The target is a DUF2288 family protein from Verrucomicrobiaceae, possibly shown here as a single domain.

Target sequence: MSGPDDDKLRYQMLGDDGLTEEERLKKYTGPVSYDYLLGPLRNGVLVVVHEALDLAEVGMAFIRDDRKRVQAWLDEELLVKADEETFEKREGPEAYTAVVVSPFVLVR

The site combines helix residues N43, F62, I63, R67, V70 and L74, strand residues K81 and F104, and loop residues G44, V45, D65, S102 and P103. It is largely greasy, with charge at D65, R67 and K81.

The binder is a nanobody, numbered straight along its chain rather than by an antibody scheme.

Starting binder sequence: QVQLQESGGGLVQAGGSLRLSCAASGSISSSAGMGWYRQAPGKQREFVAISFKSLTFYAGSVKGRFTISRDNAKNTVYLQMNSLEPEDTAVYYCNVWNNGAQYWGQGTQVTVSA

Backbone model:
Amino acid sequence: MSGPDDDKLRYQMLGDDGLTEEERLKKYTGPVSYDYLLGPLRNGVLVVVHEALDLAEVGMAFIRDDRKRVQAWLDEELLVKADEETFEKREGPEAYTAVVVSPFVLVR
Amino acid sequence: QVQLQESGGGLVQAGGSLRLSCAASGSISSSAGMGWYRQAPGKQREFVAISFKSLTFYAGSVKGRFTISRDNAKNTVYLQMNSLEPEDTAVYYCNVWNNGAQYWGQGTQVTVSA
């Protein structure tokens, strides 16, 4: 699972790899470009996470199916499903930090 | 390794209802996402709804009219479409996200007449 691109986010989650949920989340967290996000954005599975939240905490809530907590964040607009027409483009290979919880990509 | 079979499309008058079904074959993770997309003539394919565990998300244009549900014992996802409008006319595609791979069905035509 390692190589010269270890800092880049791997989009595809591995199956049963013996990792804890927290360890797996860390593995699928990292810097990404706008181009990486185009697929998730077009597929309606890109979720923007407000700066007030801990990205890892949000990722774990998705993994653990913490419906009430996720819904509360959505209601408060601390999580927002990205819209293709309004999502801000940023330049550079590390313009965003993302967590992959397939099918979703959580981004800030 | 996952095959999808949609059904339930057809012709319906405005204000009517349809229920789409999509049965998935093969091995599906308990954390698989299952959803619906649609493509109207001359437009790009757009997101409709997705079910992931107990979470559901909807496109704004269908929220309150469409309901996604799933029967995990049958590996089947449903889209109940109520209060249909001519603008809902499209080919509807089933989509499954399983173990980091995305699978698509062949699509089912929904036509809503005035």
């Amino acid at each position: 699972m390692s190589g010269p691109d270890d800092d880049k986010l791997r989009y595809q989650m591995l199956g049963d790899d013996g990792l804890t949920e927290e360890e797996r989340l860390k593995k699928y967290t990292g810097p990404v470009s706008y181009d990486y996000l185009l697929g998730p954005l077009r597929n309606g599975v890109l979720v923007v996470v407000h700066e007030a939240l801990d990205l890892a905490e949000v990722g774990m809530a998705f993994i653990r199916d913490d419906r009430k907590r996720v819904q509360a964040w959505l209601d408060e607009e601390l999580l927002v499903k990205a819209d293709e027409e309004t999502f801000e483009k940023r330049e550079g290979p590390e313009a965003y930090t993302a967590v992959v919880v397939s099918p979703f990509v959580l981004v800030r | 390794q996952v095959q999808l079979q949609e059904s339930g499309g057809g012709l319906v008058q405005a204000g009517g209802s349809l229920r789409l079904s999509c049965a998935a074959s093969g091995s599906i993770s308990s954390s698989a996402g299952m959803g619906w997309y649609r493509q109207a003539p001359g437009k790009q394919r757009e997101f409709v709804a997705i079910s992931f565990k107990s979470l559901t998300f909807y496109a704004g244009s269908v929220k309150g009219r469409f309901t996604i549900s799933r029967d995990n014992a049958k590996n089947t996802v449903y889209l109940q479409m109520n209060s249909l409008e001519p603008e809902d006319t499209a080919v509807y595609y089933c989509n499954v996200w399983n173990n980091g791979a995305q699978y698509w069905g062949q699509g089912t035509q929904v036509t809503v007449s005035a």

In the starting model, the binder's CDR2 covers much of the site. I50 and F52 lie against P103 and F104, L55 against F62, R67 and V70, and F57 against F62, L74 and F104. The K53 side chain hydrogen-bonds the backbone of I63 and also touches D65, while S54 bonds D65 through both its backbone and its side chain and rests on R67. From the framework, Y37 contacts N43 and hydrogen-bonds its backbone, and F47 meets N43, G44 and K81. W97, in CDR3, covers N43 and P103.

The structures are models, and whether each swap helps or hurts is a computed prediction that no experiment has checked. Each step makes one swap in the template, the best design so far.

Problem: Step 1 swaps F52->L in CDR2. Does leucine serve as well as phenylalanine here?

Solution: No; F52->L is predicted to diminish binding greatly, and the template stays. F52 lies against the target's P103 and F104, but with L52 the model finds no reliable placement, so no new contacts can be read. Losing the flat aromatic ring is a likely reason, since leucine is greasy too.

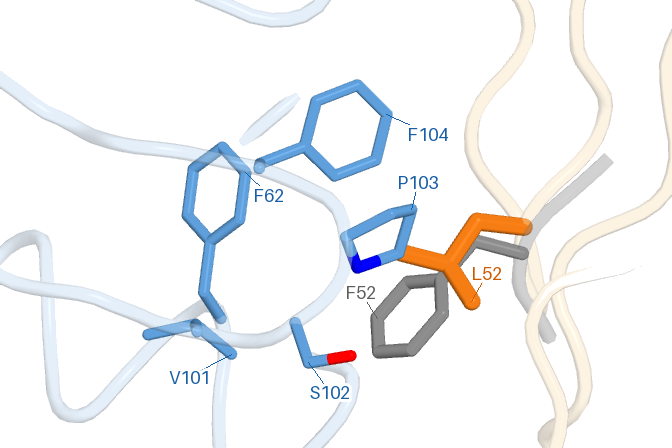
F52->L, with the old side chain gray, the new one orange and target residues F62, V101, S102, P103 and F104 blue. In every panel, a dashed line is a polar contact in that particular model; a bond that most other predictions lack is treated as absent in the text.

Problem: Step 2 swaps Y58->F, at the end of CDR2. What does removing a hydroxyl do?

Solution: Almost nothing: predicted binding is unchanged, and the template is kept. Y58 only grazes the target's K81, and F58 does the same. With so little contact at stake, the hydroxyl probably has no important partner on the target.

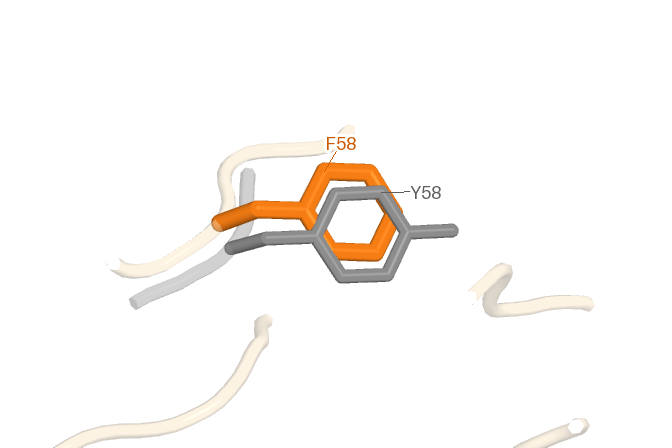
Y58->F, where no target residue is close enough to be drawn.

Problem: Step 3 swaps I50->L in CDR2, exchanging one greasy side chain for another of equal size. Is the exchange neutral?

Solution: It is predicted to diminish binding, so I50 remains in the template. Both I50 and L50 rest on the target's P103 and F104, and the contacts therefore do not explain the loss. A poorer fit of the differently branched side chain is possible.

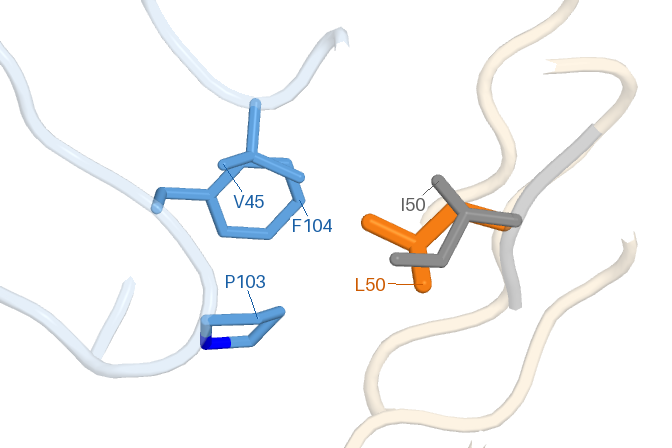
I50->L beside target residues V45, P103 and F104.

Problem: Step 4 swaps F57->T in CDR2. Can a small, partly polar side chain stand in for an aromatic one?

Solution: This swap is predicted to diminish binding by a large margin, and the template does not change. F57 fills a greasy patch formed by the target's F62, L74 and F104. With T57, the predicted pose is too uncertain to interpret. Threonine probably offers too little greasy surface for this patch.

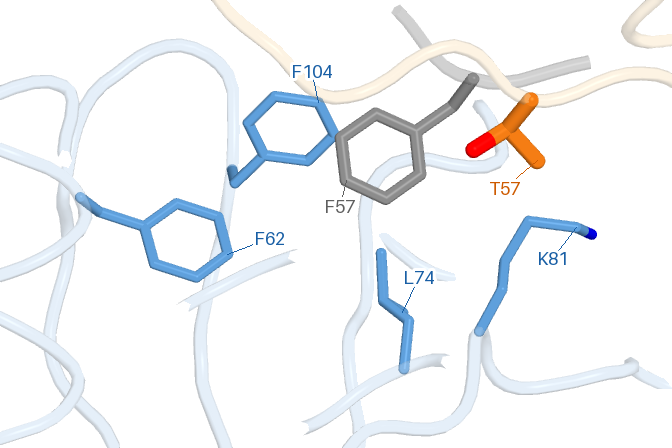
F57->T beside target residues F62, L74, K81 and F104.

Problem: Step 5 returns to the same CDR2 position with F57->L. Does a larger, fully greasy side chain suffice?

Solution: Not fully: the swap is predicted to diminish binding, and F57 stays in the template. L57 still touches the target's L74 and F104 and adds K81, but it gives up F62. Elsewhere, the K53 side chain loses its hydrogen bond to the backbone of I63. Leucine keeps the greasy character but not the ring, which may be why it falls short.

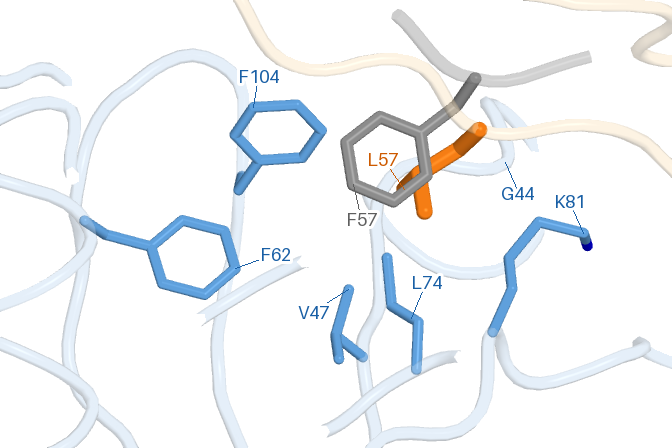
F57->L beside target residues G44, V47, F62, L74, K81 and F104.

Problem: Step 6 swaps S31->I in CDR1, putting a greasy side chain where a small polar one sits. What follows?

Solution: A large drop: S31->I is predicted to diminish binding strongly, and it is not carried forward. S31 has no steady contact with the target, and the I31 variant yields no trustworthy pose. The contacts leave this result unexplained.

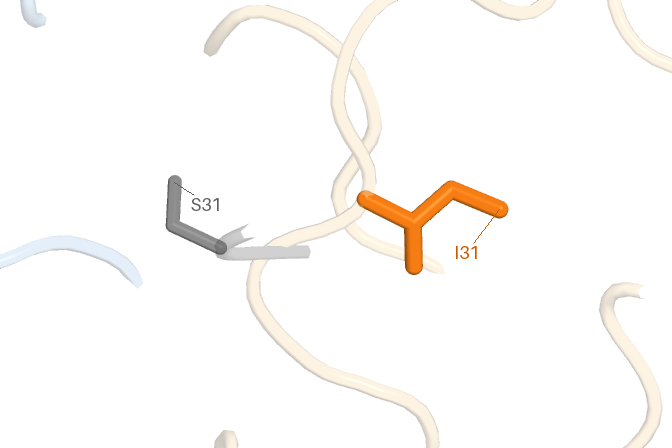
S31->I, with the variant laid onto the earlier design's pose and no target residue close enough to be drawn.

Problem: Step 7 swaps G33->M, also in CDR1. Can a long side chain be added where glycine has none?

Solution: Apparently not, as this swap is predicted to diminish binding greatly; the template keeps G33. Glycine makes no steady contact with the target here, and M33 leaves the complex without a dependable pose. The likeliest reason is size, with methionine too bulky for the space available.

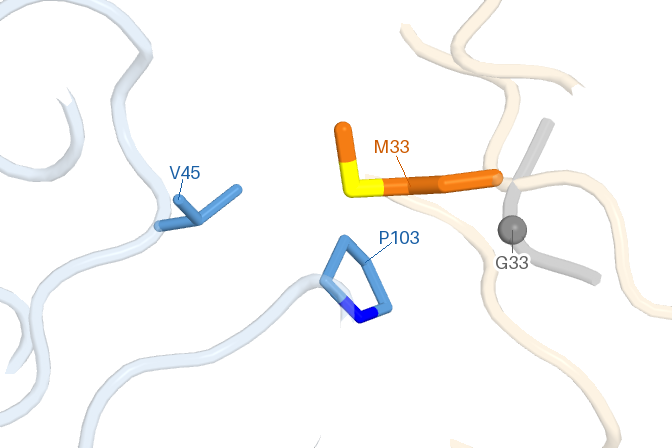
G33->M beside target residues V45 and P103.

Problem: Step 8 swaps Y58->S, cutting the CDR2 side chain down much further than F58 did. Does the ring matter?

Solution: It seems not to, since predicted binding holds level and the template stands. Y58 and S58 both make only marginal contact with the target's K81. Like the hydroxyl, the ring appears to contribute little at this edge.

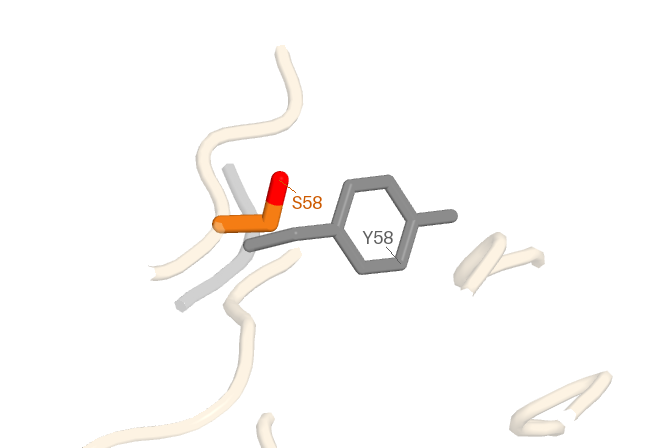
Y58->S, where no target residue is close enough to be drawn.

Problem: Step 9 swaps A32->S in CDR1, adding a single hydroxyl. Does so small a change register?

Solution: Yes; A32->S is predicted to boost binding, and it joins the template. Neither A32 nor S32 has a steady contact with the target. The visible difference is at W97 in CDR3, which now also touches the target's V45. That added contact may contribute, though how position 32 influences it is not clear.

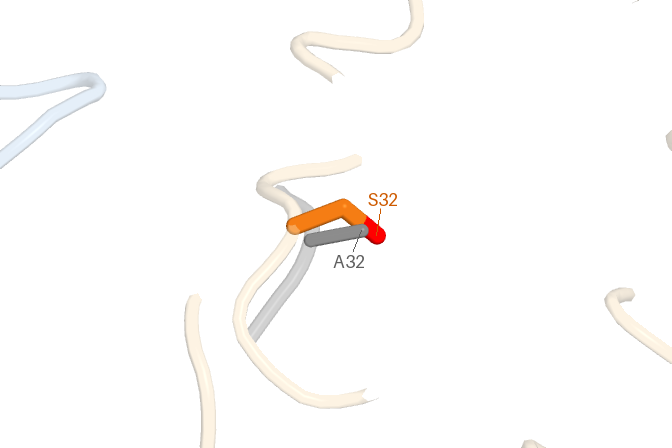
A32->S, where no target residue is close enough to be drawn.

Problem: Step 10 swaps L55->W in CDR2. Does a bigger greasy side chain grip better?

Solution: Quite the reverse: the swap is predicted to diminish binding by a wide margin, leaving the template as it is. L55 nestles against the target's F62, R67 and V70. W55 gives no pose firm enough to read. Tryptophan is much larger than leucine, and probably too large for this spot.

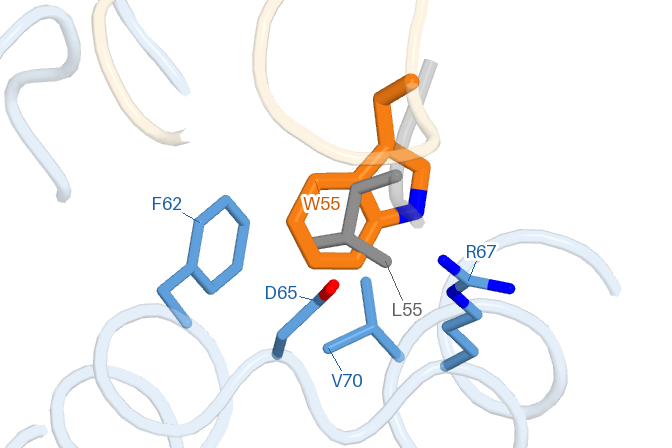
L55->W beside target residues F62, D65, R67 and V70.

Problem: Step 11 swaps W97->Y in CDR3, trading one aromatic side chain for a smaller one with a hydroxyl. Is that a fair trade?

Solution: Not by this prediction, which has the swap diminish binding; W97 stays. In the template W97 covers the target's N43, V45 and P103. Y97 gains a hydrogen bond to N43 but keeps packing only against P103. The smaller ring system probably gives up more than the new bond returns.

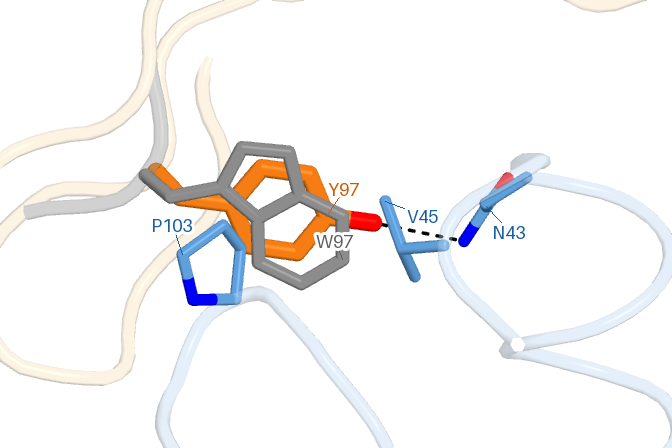
W97->Y beside target residues N43, V45 and P103.

Problem: Step 12 swaps G33->Y in CDR1. Might an aromatic side chain find a place where methionine did not?

Solution: It does not; G33->Y is predicted to diminish binding heavily, and the template is retained. G33 just brushes the target's P103, whereas Y33 produces no pose worth trusting. Bulk again looks like the problem, with tyrosine too large for this position.

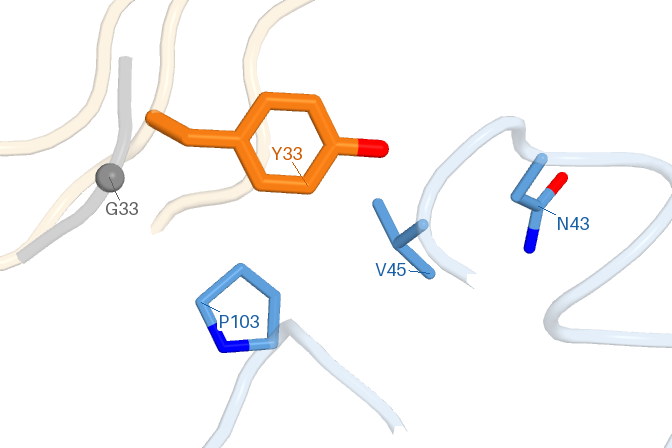
G33->Y beside target residues N43, V45 and P103.

Problem: Step 13 swaps G33->A, the smallest possible addition of a side chain at this CDR1 position. Is even one methyl group too much?

Solution: No; this swap is predicted to boost binding, and A33 enters the template. A33 now sits firmly against the target's P103, which G33 only brushed. There are costs: I50 loses its contact with P103, and W97 loses V45. The small greasy contact at position 33 may outweigh them.

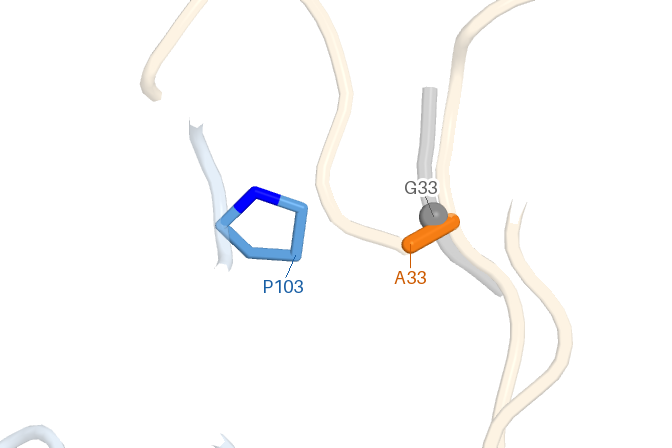
G33->A beside target residue P103.

Problem: Step 14 swaps N99->D in CDR3, introducing a negative charge. Does the target respond to it?

Solution: Hardly at all: predicted binding stays flat, and the template keeps N99. Neither N99 nor D99 steadily contacts the target, so the charge probably has no close partner there.

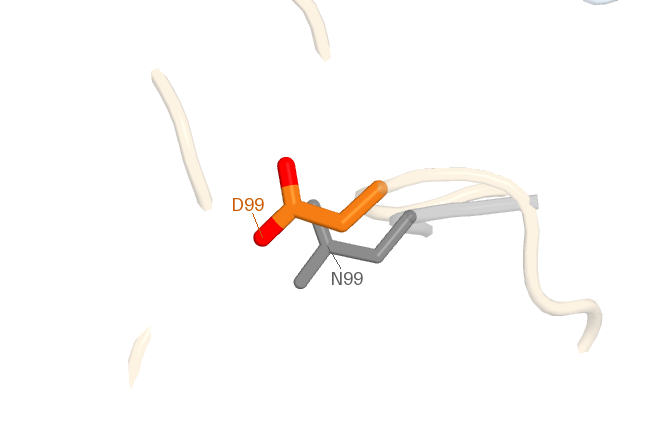
N99->D, where no target residue is close enough to be drawn.

Problem: Step 15 swaps F57->V, a third replacement at this CDR2 position. Is a compact greasy side chain enough?

Solution: Far from it; the swap is predicted to diminish binding severely, and F57 remains. F57 spans the target's F62, L74 and F104, while V57 leaves the model without a settled pose. Valine is greasy but small, so it probably cannot fill the same space.

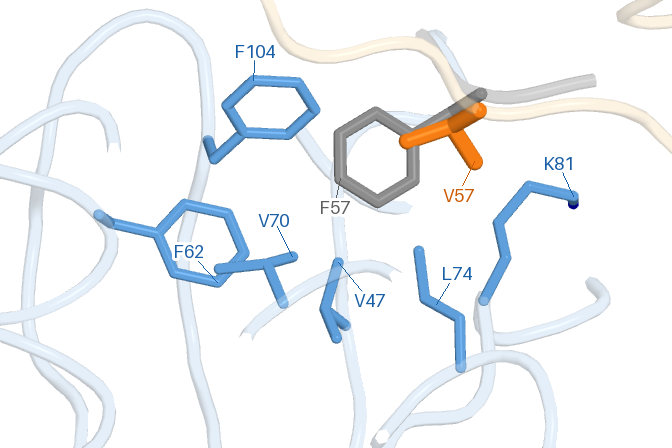
F57->V beside target residues V47, F62, V70, L74, K81 and F104.

Problem: Step 16 swaps A101->V in CDR3, adding a little greasy bulk. Does it find anything to hold?

Solution: It does not appear to, and predicted binding is essentially the same, so the template is unaltered. Both A101 and V101 lack steady contact with the target, in keeping with the flat result.

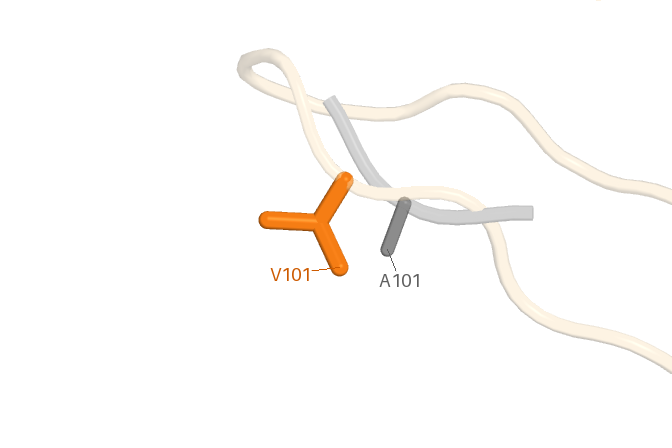
A101->V, where no target residue is close enough to be drawn.

Problem: Step 17 swaps Q102->E, near the end of CDR3, replacing a neutral side chain with a charged one of similar size. Does the charge help?

Solution: It is predicted to diminish binding, and the template keeps Q102. Q102 scarcely meets the target's N43, while E102 hydrogen-bonds it. At the same time, W97 loses its own packing on N43. The new bond may simply not repay that loss.

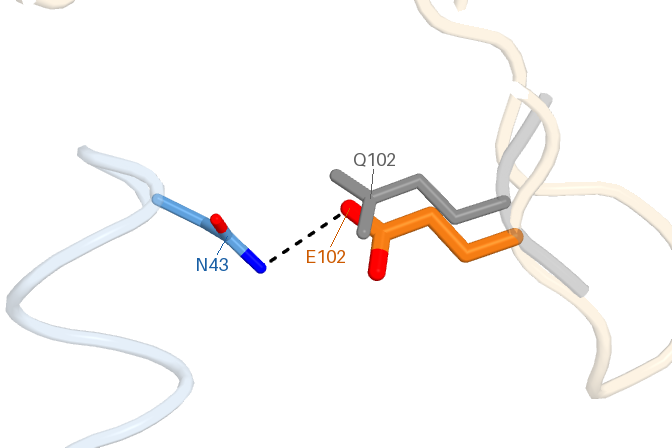
Q102->E beside target residue N43.

Problem: Step 18 swaps N98->L in CDR3, right beside W97. What does a greasy side chain do in place of a polar one?

Solution: It is predicted to boost binding, and L98 joins the template. Neither N98 nor L98 holds a steady contact with the target, so direct contact does not explain the gain. An effect on the shape of CDR3 is possible but unproven.

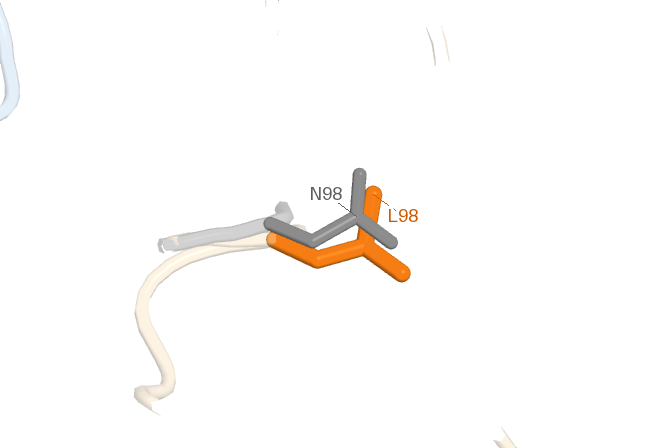
N98->L, where no target residue is close enough to be drawn.

The best design overall carries A32->S, G33->A and N98->L, and is predicted to boost binding greatly over the starting binder.

Final binder sequence: QVQLQESGGGLVQAGGSLRLSCAASGSISSSSAMGWYRQAPGKQREFVAISFKSLTFYAGSVKGRFTISRDNAKNTVYLQMNSLEPEDTAVYYCNVWLNGAQYWGQGTQVTVSA

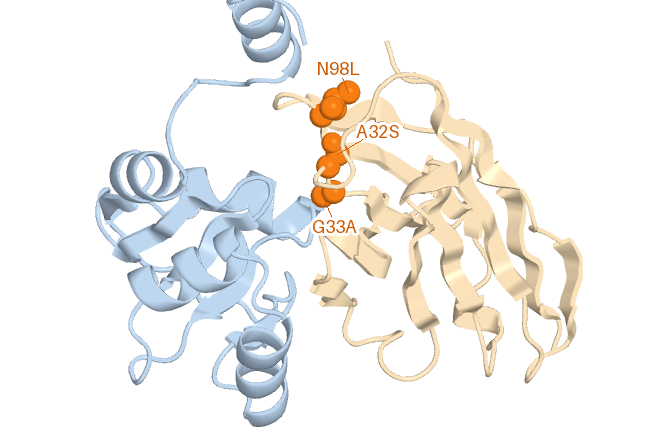
The whole final complex, with the target pale blue, the binder pale orange and the side chains that differ from the start shown as orange spheres.

What does this target want from a binder? The predictions favor a greasy CDR2 surface of closely matched shapes. Position 57 needs phenylalanine against F62, L74 and F104: leucine is a partial substitute, while valine and threonine fare much worse. Position 52 favors phenylalanine over leucine against P103 and F104, and position 50 favors isoleucine over leucine. Position 55 suits leucine, facing F62, R67 and V70, and tryptophan there is best avoided.

In CDR3, tryptophan at 97 is preferred to tyrosine, covering N43, V45 and P103 in the final model. A new hydrogen bond to N43 does not rescue either swap that weakens this packing, W97->Y or Q102->E. In CDR1, position 33 wants a side chain as small as alanine, which reaches P103, and not methionine or tyrosine. Isoleucine at 31 is also disfavored, for reasons the contacts do not show.

Serine at 32 and leucine at 98 help in the predictions without steady contacts of their own, so their benefit is harder to transfer to other designs. Positions 58, 99 and 101 tolerate the swaps tried and offer little leverage. Y37, F47, K53 and S54 keep their polar and packing contacts with the target in the final model, but no swap tests them, so their importance remains an inference.